The starting design was an 86-residue minibinder that presented three helices to its target, a RimJ/RimL-family protein N-acetyltransferase from Microbacteriaceae (possibly a single domain of it). The structures described here were predicted, and every reported effect came from a model's assessment of the interface, not from an experiment.

Target sequence: MSAVRLRPMHDDELPDWIRRASAAYAESRIRSGQSPESAHARSQKEWAELFPAGKRRDQHLIAHIIEGEASVGWVWVGPANEGAGVDWWIWDVFVDEAHRGHGVAAAAIGLAEDHARGLGVESMGLNVFGYNTTARELYERLDYSTFAVQMRKQLS

Starting binder sequence: NEADPFDEEEFAALVQEWKDYLRRFLDFLASADESDEEDRRKRAELRAELQAKYRKLLERYGGDLGAVQSAVLLAAREVAEERARQ

Structure prediction before any mutation:
């Protein structure tokens, strides 16, 4: 259908993106069962650690997903650990709700995989919250395999 | 030359060099035997060369990271499309 491409975010776009992405992450944690207060505090802490002084880490790709002329989401991939490793992580993938269901996320992930492969990366990992069966099914179709499971029990 | 931070001809040449190494690397991977020690060694060598070419791009032009990533994304997609036609 329409060609999907990735456009790396300019540095002056990062503060706005960090605010939007960290808020979306907090919402995912709330949906997974964490209290709103705890989810927001956790997201703020993690994003501050990941973007010290608002700057991206070396080798990380943070890009708009472009379909036609419009930004319809974003992708963030990069090394799973500090240093020049061969193991990368999909840190975030987001597609606007209006643009879901016709392969945009799959295409964006494929482009990010091609990029990583071109940089000598050997594996791409990710985390999916348990409630998000749509994302889980997508990654399974893209040949991602489960390698760990996090579980929780509410005691009250 | 430090006063001229973006040399378009040099930039394009470095991207093309990286792209050529990407093509070599992917061609090797298509025929490599993962269980063969010599092939594993050659894979590591080619990967290191590819990474060194990318690092040179970042050292010379990483002040405009967006330009580097955009060029690399385009070149990687072109290589993937070439290979899909074969």
């Amino acid at each position: 259908m329409s060609a999907v491409r990735l456009r790396p975010m300019h540095d002056d776009e990062l503060p706005d993106w960090i605010r939007r992405a960290s808020a979306a992450y907090a919402e995912s944690r709330i949906r997974s069962g964490q209290s709103p207060e705890s989810a927001h505090a956790r997201s703020q802490k993690e994003w501050a650690e990941l973007f010290p002084a608002g700057k991206r880490r070396d080798q990380h790709l943070i890009a708009h997903i472009i379909e036609g002329e419009a930004s319809v989401g974003w992708v963030w991939v990069g090394p799973a650990n500090e240093g020049a490793g061969v193991d990368w992580w999909i840190w975030d993938v987001f597609v606007d709700e209006a643009h879901r269901g016709h392969g945009v996320a799959a295409a964006a992930i494929g482009l990010a995989e091609d990029h990583a492969r071109g940089l000598g990366v050997e594996s791409m990992g990710l985390n999916v919250f348990g409630y998000n069966t749509t994302a889980r099914e997508l990654y399974e179709r893209l040949d991602y395999s489960t390698f760990a499971v996090q579980m929780r029990k509410q005691l009250s | 030359n430090e006063a001229d931070p973006f040399d378009e001809e040099e930039f394009a040449a470095l991207v093309q060099e990286w792209k050529d190494y990407l093509r070599r690397f992917l061609d090797f991977l298509a025929s490599a035997d993962e269980s063969d020690e010599e092939d594993r060694r050659k894979r590591a060598e080619l990967r290191a060369e590819l990474q060194a070419k990318y690092r040179k791009l970042l050292e010379r032009y990483g002040g405009d990271l967006g330009a580097v990533q955009s060029a690399v994304l385009l070149a990687a997609r072109e290589v993937a499309e070439e290979r899909a036609r074969q």

The binder's first two helices gathered around the end of a target helix and the loop after it. From helix 1, Trp18 hydrogen-bonded to the backbone of target Gly118, and Leu26 lay against Arg117. From helix 2, Leu50 met target Gly118, Tyr54 covered Leu119, and Gln51 hydrogen-bonded to the Leu119 backbone. Binder Arg47 bonded to the backbone of target Gly120 and formed a salt bridge with Glu122.

Helix 3 crossed a largely nonpolar patch. Its Gln69 rested on target Pro8 and Leu61 and hydrogen-bonded to the His60 backbone, with Leu73 alongside. Its Arg77 reached target Leu111 and the backbone of Val4. Each candidate was built from the best design so far, the incumbent, and compared with it.

The first candidate made the replacement Gly66→Ala in binder helix 3, where glycine only grazed target Pro8. The modelled interaction got stronger, and this became the incumbent. Ala66 now touched target His10. Its methyl group probably filled a small gap, and alanine also supports a helix better than glycine does.

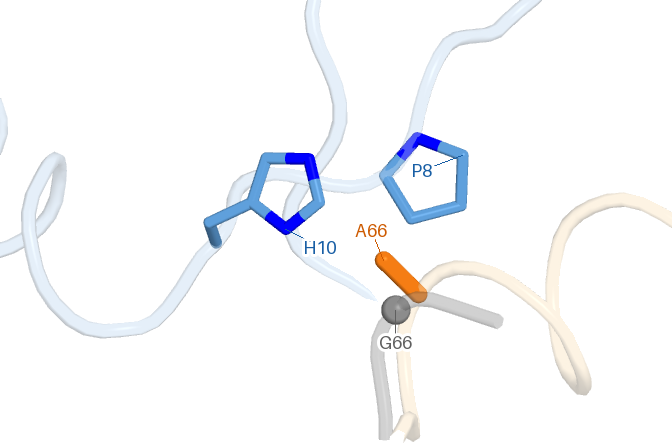
Gly66→Ala near target Pro8 and His10, with the old side chain gray, the new one orange and target residues blue, as in all the close-ups. Here and below, any dashes link polar atoms that lie close in one sampled model; the text goes by what most predictions agree on, which may be fewer bonds.

Leu73→Tyr changed the helix 3 residue nestled among target Leu6, Pro8, Leu61 and His115. Computed binding fell sharply, and leucine stayed. The model could not place the variant reliably. A long, rigid ring ending in a hydroxyl probably did not fit the space that leucine occupied.

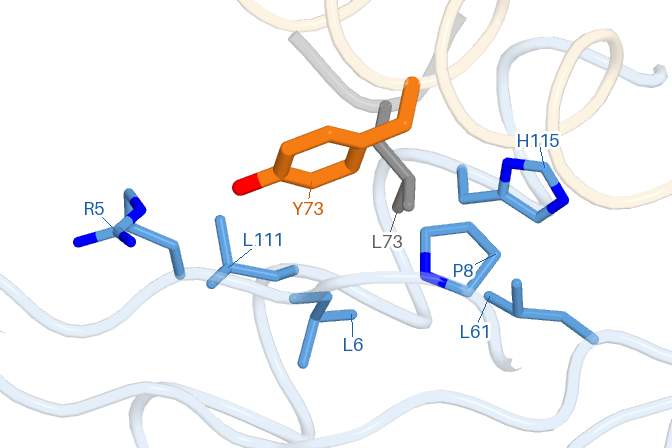
Leu73→Tyr among target Leu6, Pro8, Leu61 and His115.

Ala66→Met lengthened the binder side chain touching target His10. This candidate ranked far worse and was dropped. No dependable arrangement of the complex emerged, suggesting that there was room for a methyl group here but not for methionine.

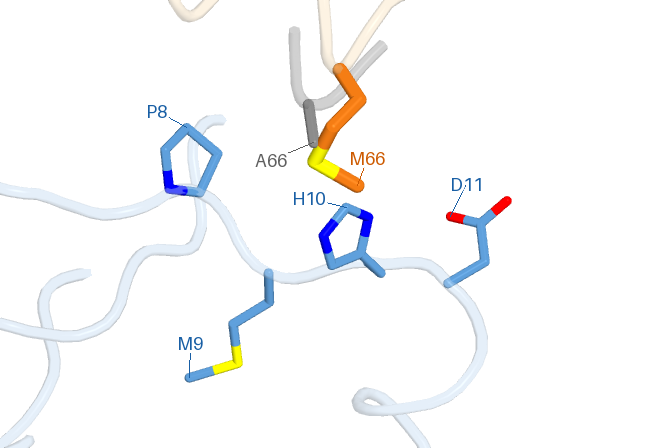
Ala66→Met near target Pro8 and His10, with the variant overlaid on the earlier design's pose.

Further along helix 3, Arg77→Phe replaced a residue lying against target Leu111. The replacement was computed to be strongly unfavorable and was not kept. The binder's position became uncertain. Although a ring might seem a natural partner for leucine, this spot may have suited a flexible chain with a charged tip free to reach water.

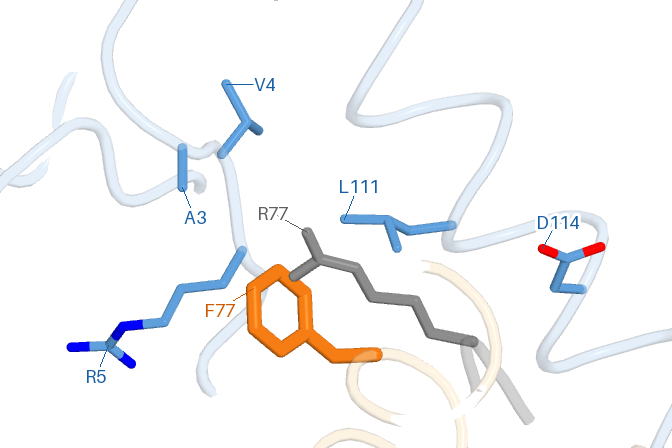
Arg77→Phe near target Val4, Leu111 and Asp114.

In helix 2, Arg47→Tyr replaced the side chain that lay against target Gly120 and hydrogen-bonded to its backbone. The modelled interaction became much weaker, so arginine remained. The variant had no convincing docked position. Tyrosine probably could not reproduce arginine's hydrogen-bonding geometry, and it offered no positive charge to nearby target Glu122.

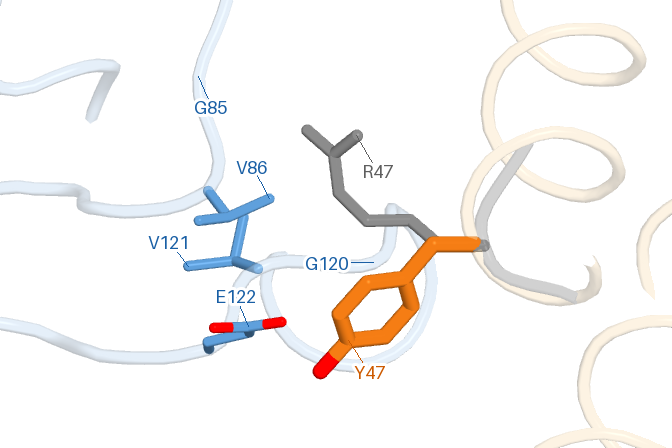
Arg47→Tyr beside target Val86, Gly120 and Glu122.

Arg77→Lys exchanged one positive binder residue for another beside target Leu111. Computed binding was essentially unchanged, and the incumbent stood. Lysine kept the Leu111 contact, presumably because its hydrocarbon stem could serve as arginine's had.

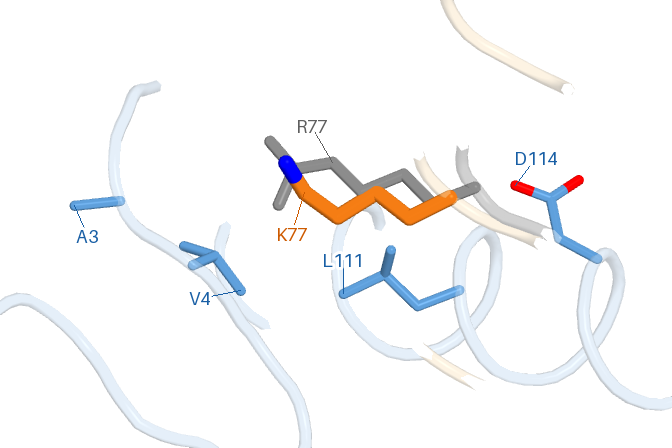
Arg77→Lys near target Val4 and Leu111.

Arg47→Gln put a shorter, neutral side chain at the binder position bonded to the target's Gly120 backbone. It ranked far worse and was discarded. The model found no trustworthy placement for it. Together with the tyrosine result, this suggested that hydrogen-bonding ability alone was insufficient, and that arginine's reach and charge mattered.

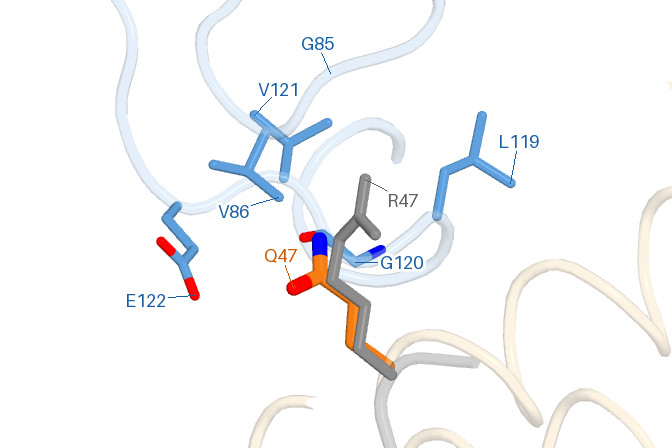
Arg47→Gln near target Gly120 and Glu122, with the variant overlaid on the earlier design's pose.

Arg77→Trp brought a large ring to the helix 3 position touching target Leu111. Computed binding went down, and arginine was retained. Tryptophan contacted target Met1 instead, while binder Gln51 lost its hydrogen bond to the Leu119 backbone. The ring may have disturbed the binder's seating. Size alone was not the explanation, since the smaller phenylalanine had fared worse.

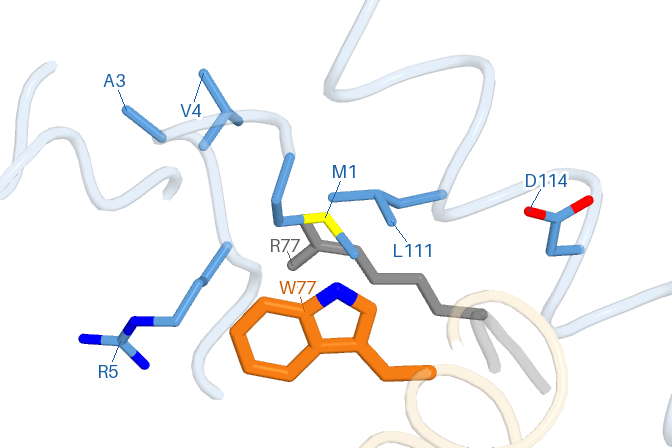
Arg77→Trp near target Met1, Val4 and Leu111.

The next candidate combined Leu65→Ile and Ala76→Ile in helix 3, whose original residues touched target Arg56 and Asp114, respectively. The pair was computed to be favorable, and both were carried forward. Ile65 still met Arg56, while Ile76 spread across Asp114, His115 and Gly118. Binder Ala66 gained contact with target Pro8, but Trp18 and Leu50 lost their contacts with target Gly118, including the Trp18 hydrogen bond. Better coverage of the target helix by Ile76 was a plausible cause, though neither replacement was tested alone.

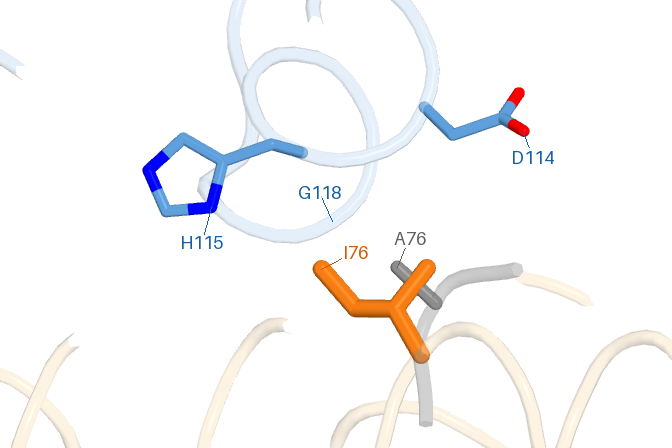
Ala76→Ile beside target Asp114, His115 and Gly118.

Leu26→Glu altered a helix 1 residue that by now had no consistent contact with the target. The candidate ranked about level with the incumbent and was not adopted. Glutamate only brushed target Arg117, apparently too loosely for the opposite charges to help.

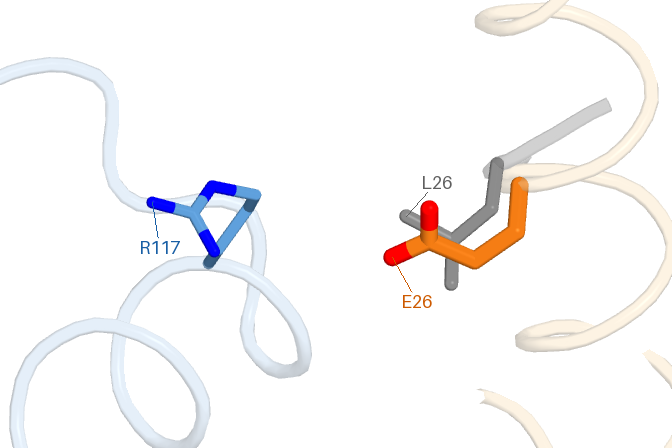
Leu26→Glu near target Arg117.

Glu34→Pro changed a binder loop residue that made no lasting target contact. The modelled interaction strengthened, and proline joined the incumbent. It too stayed clear of the target, so contacts did not explain the gain. Proline may have stiffened the loop and helped hold the helices in place.

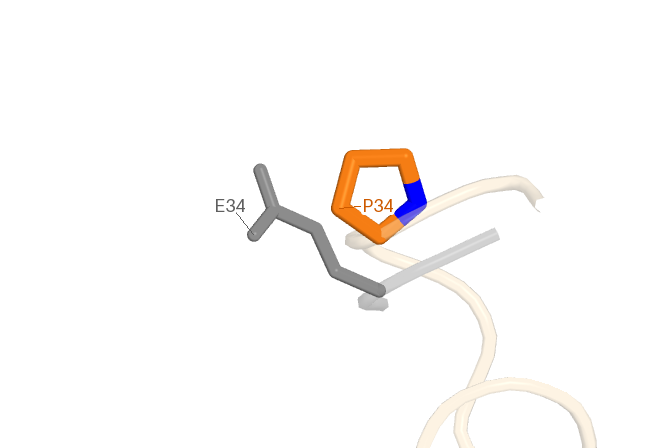
Glu34→Pro, with no target residue close enough to be drawn.

Arg77→Lys was then tried on this incumbent, in which the arginine no longer touched the target consistently. Computed binding dropped, and the replacement was set aside. Lysine made no regular contact either, but the binder shifted. Its Trp18 regained the hydrogen bond to target Gly118, and Gln51 settled against Leu119. Meanwhile, binder Leu22, Ala66 and Gln69 lost touch with target Gly118, His10 and Pro8, respectively. The cause of the shift was unclear, but a replacement that was neutral in one design had proved costly in another.

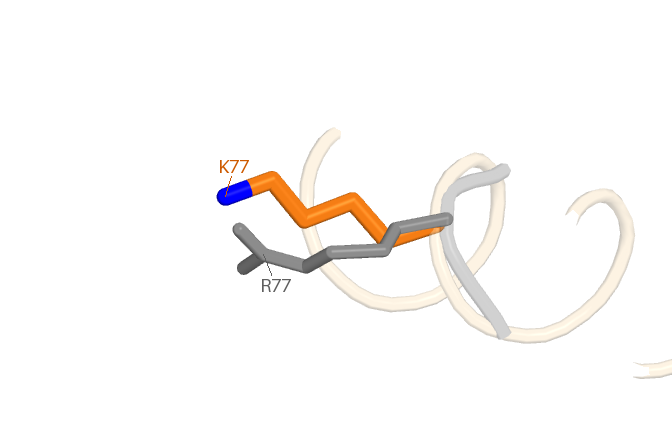
Arg77→Lys, with the old binder overlaid on the new pose and no target residue close enough to be drawn.

Ala66→Gly removed the binder methyl group that now rested against both target Pro8 and His10. This reversal was computed to be highly unfavorable, so alanine stayed. Glycine lost His10 and scarcely reached Pro8, supporting the idea that alanine filled a useful gap.

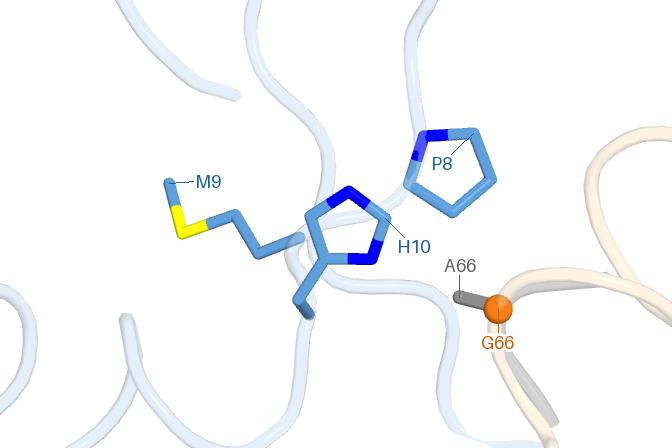
Ala66→Gly beside target Pro8 and His10.

Leu22→Phe and Ile65→Val came together. Leu22 in helix 1 lay against target Gly118, and Ile65 in helix 3 skimmed Asp11 and Arg56. The candidate ranked worse, and neither replacement was kept. Phe22 still met Gly118, and Val65 rested on Arg56. Binder Trp18 and Tyr54 gained contacts with target Leu119 and Gln59, respectively, and Gln51 bonded to the target's Gly85 backbone. These additions did not explain the decline, which could not be assigned to either replacement.

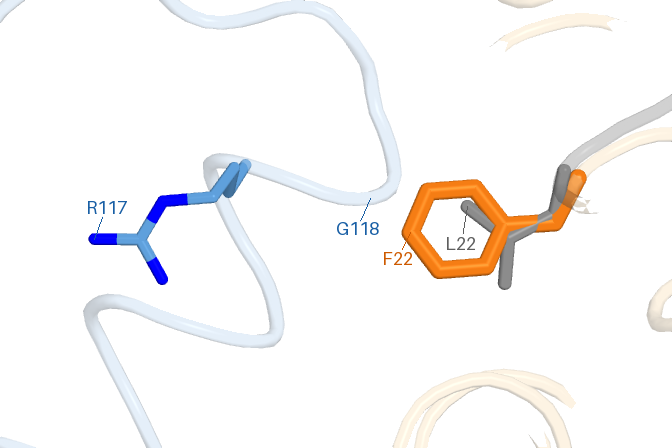
Leu22→Phe near target Arg117 and Gly118.

Another pair was Tyr54→Arg in helix 2 and Ser70→Val in helix 3. The tyrosine covered target Leu119, while the serine only just reached Pro8. Computed binding went down steeply, and the incumbent was unchanged. The model could not settle on how this variant docked. Losing the ring over Leu119 may have been responsible, but so might crowding by valine near Pro8.

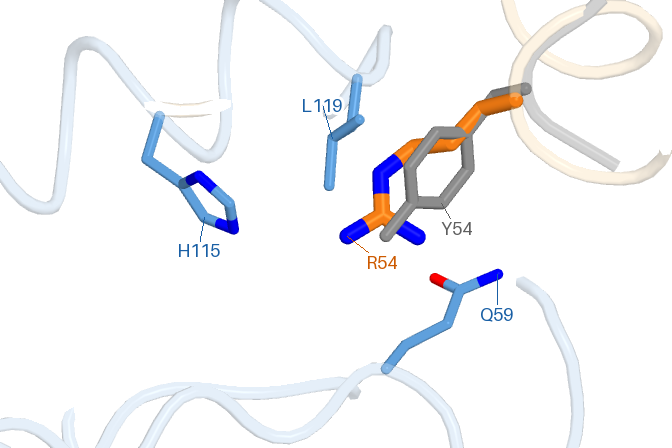
Tyr54→Arg near target Gln59, His115 and Leu119, with the variant overlaid on the earlier design's pose.

Ala66→Met was revisited with the binder's alanine now seated against target Pro8 and His10. The modelled interaction weakened greatly, and alanine was kept. Methionine touched target Arg7 and His10 but not Pro8, and binder Gln51 lost its bond to the Leu119 backbone. The longer chain probably displaced the binder, consistent with a tight space at this position.

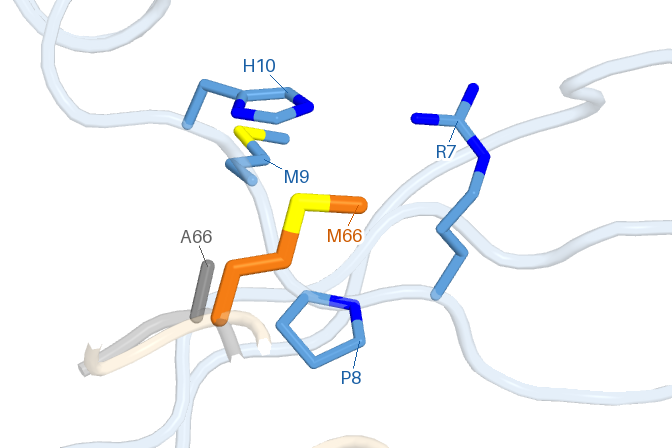
Ala66→Met near target Arg7, Pro8 and His10.

Trp18→Phe reduced a helix 1 ring that was only in glancing contact with target Gly118 and Leu119. Computed binding went up, making this the incumbent. Phe18 sat against Leu119. Binder Tyr54 gained contact with target Gln59, and Arg55 formed a salt bridge with Asp58, although Ile76 lost Asp114. With tryptophan's hydrogen bond already gone, the smaller ring probably fitted better and let helix 2 settle closer.

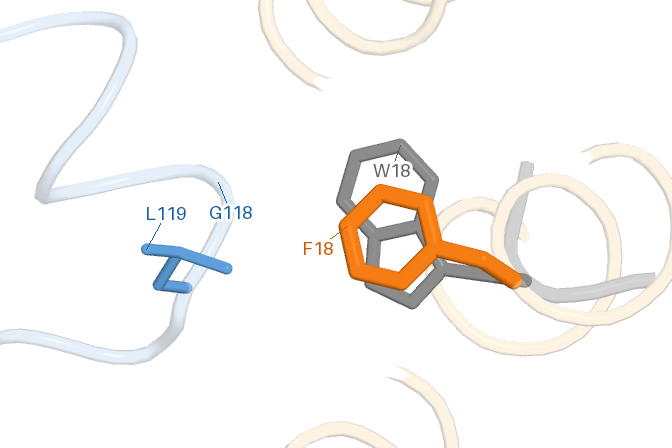
Trp18→Phe beside target Gly118 and Leu119.

That candidate was the best overall, carrying Trp18→Phe, Glu34→Pro, Leu65→Ile, Gly66→Ala and Ala76→Ile. It ranked far better than the starting design, and its interface was predicted with confidence.

Final binder sequence: NEADPFDEEEFAALVQEFKDYLRRFLDFLASADPSDEEDRRKRAELRAELQAKYRKLLERYGGDIAAVQSAVLLAIREVAEERARQ

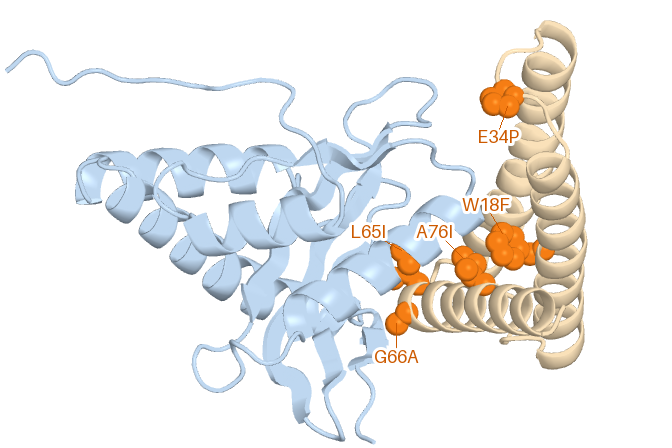
The whole final complex, with the target pale blue, the binder pale orange and the side chains that differ from the start as orange spheres.

For this target, the predictions favored closely fitted nonpolar side chains in two areas. Against target Pro8, His10 and His115, binder helix 3 did best with alanine at 66 and leucine at 73. Around target His115, Gly118 and Leu119, the preferred design used Phe18, Leu22, Leu50, Tyr54 and Ile76, though of these only Phe18 was tested alone.

Polar contacts bordered those areas. The best supported was binder Arg47, reaching the target's Gly120 backbone and Glu122. Binder Arg43 and Arg55 paired with target Glu122 and Asp58, respectively. Binder Gln51 bonded to target Gln59 and the Leu119 backbone, and Gln69 to the His60 backbone. These latter positions were never varied. Away from the interface, proline was preferred at binder position 34.

The predictions argued against glycine or methionine at binder position 66, tyrosine at 73, neutral substitutes for Arg47 and aromatic rings at 77, where even lysine was unreliable. They favored side chains sized to the available space over added bulk or extra contacts.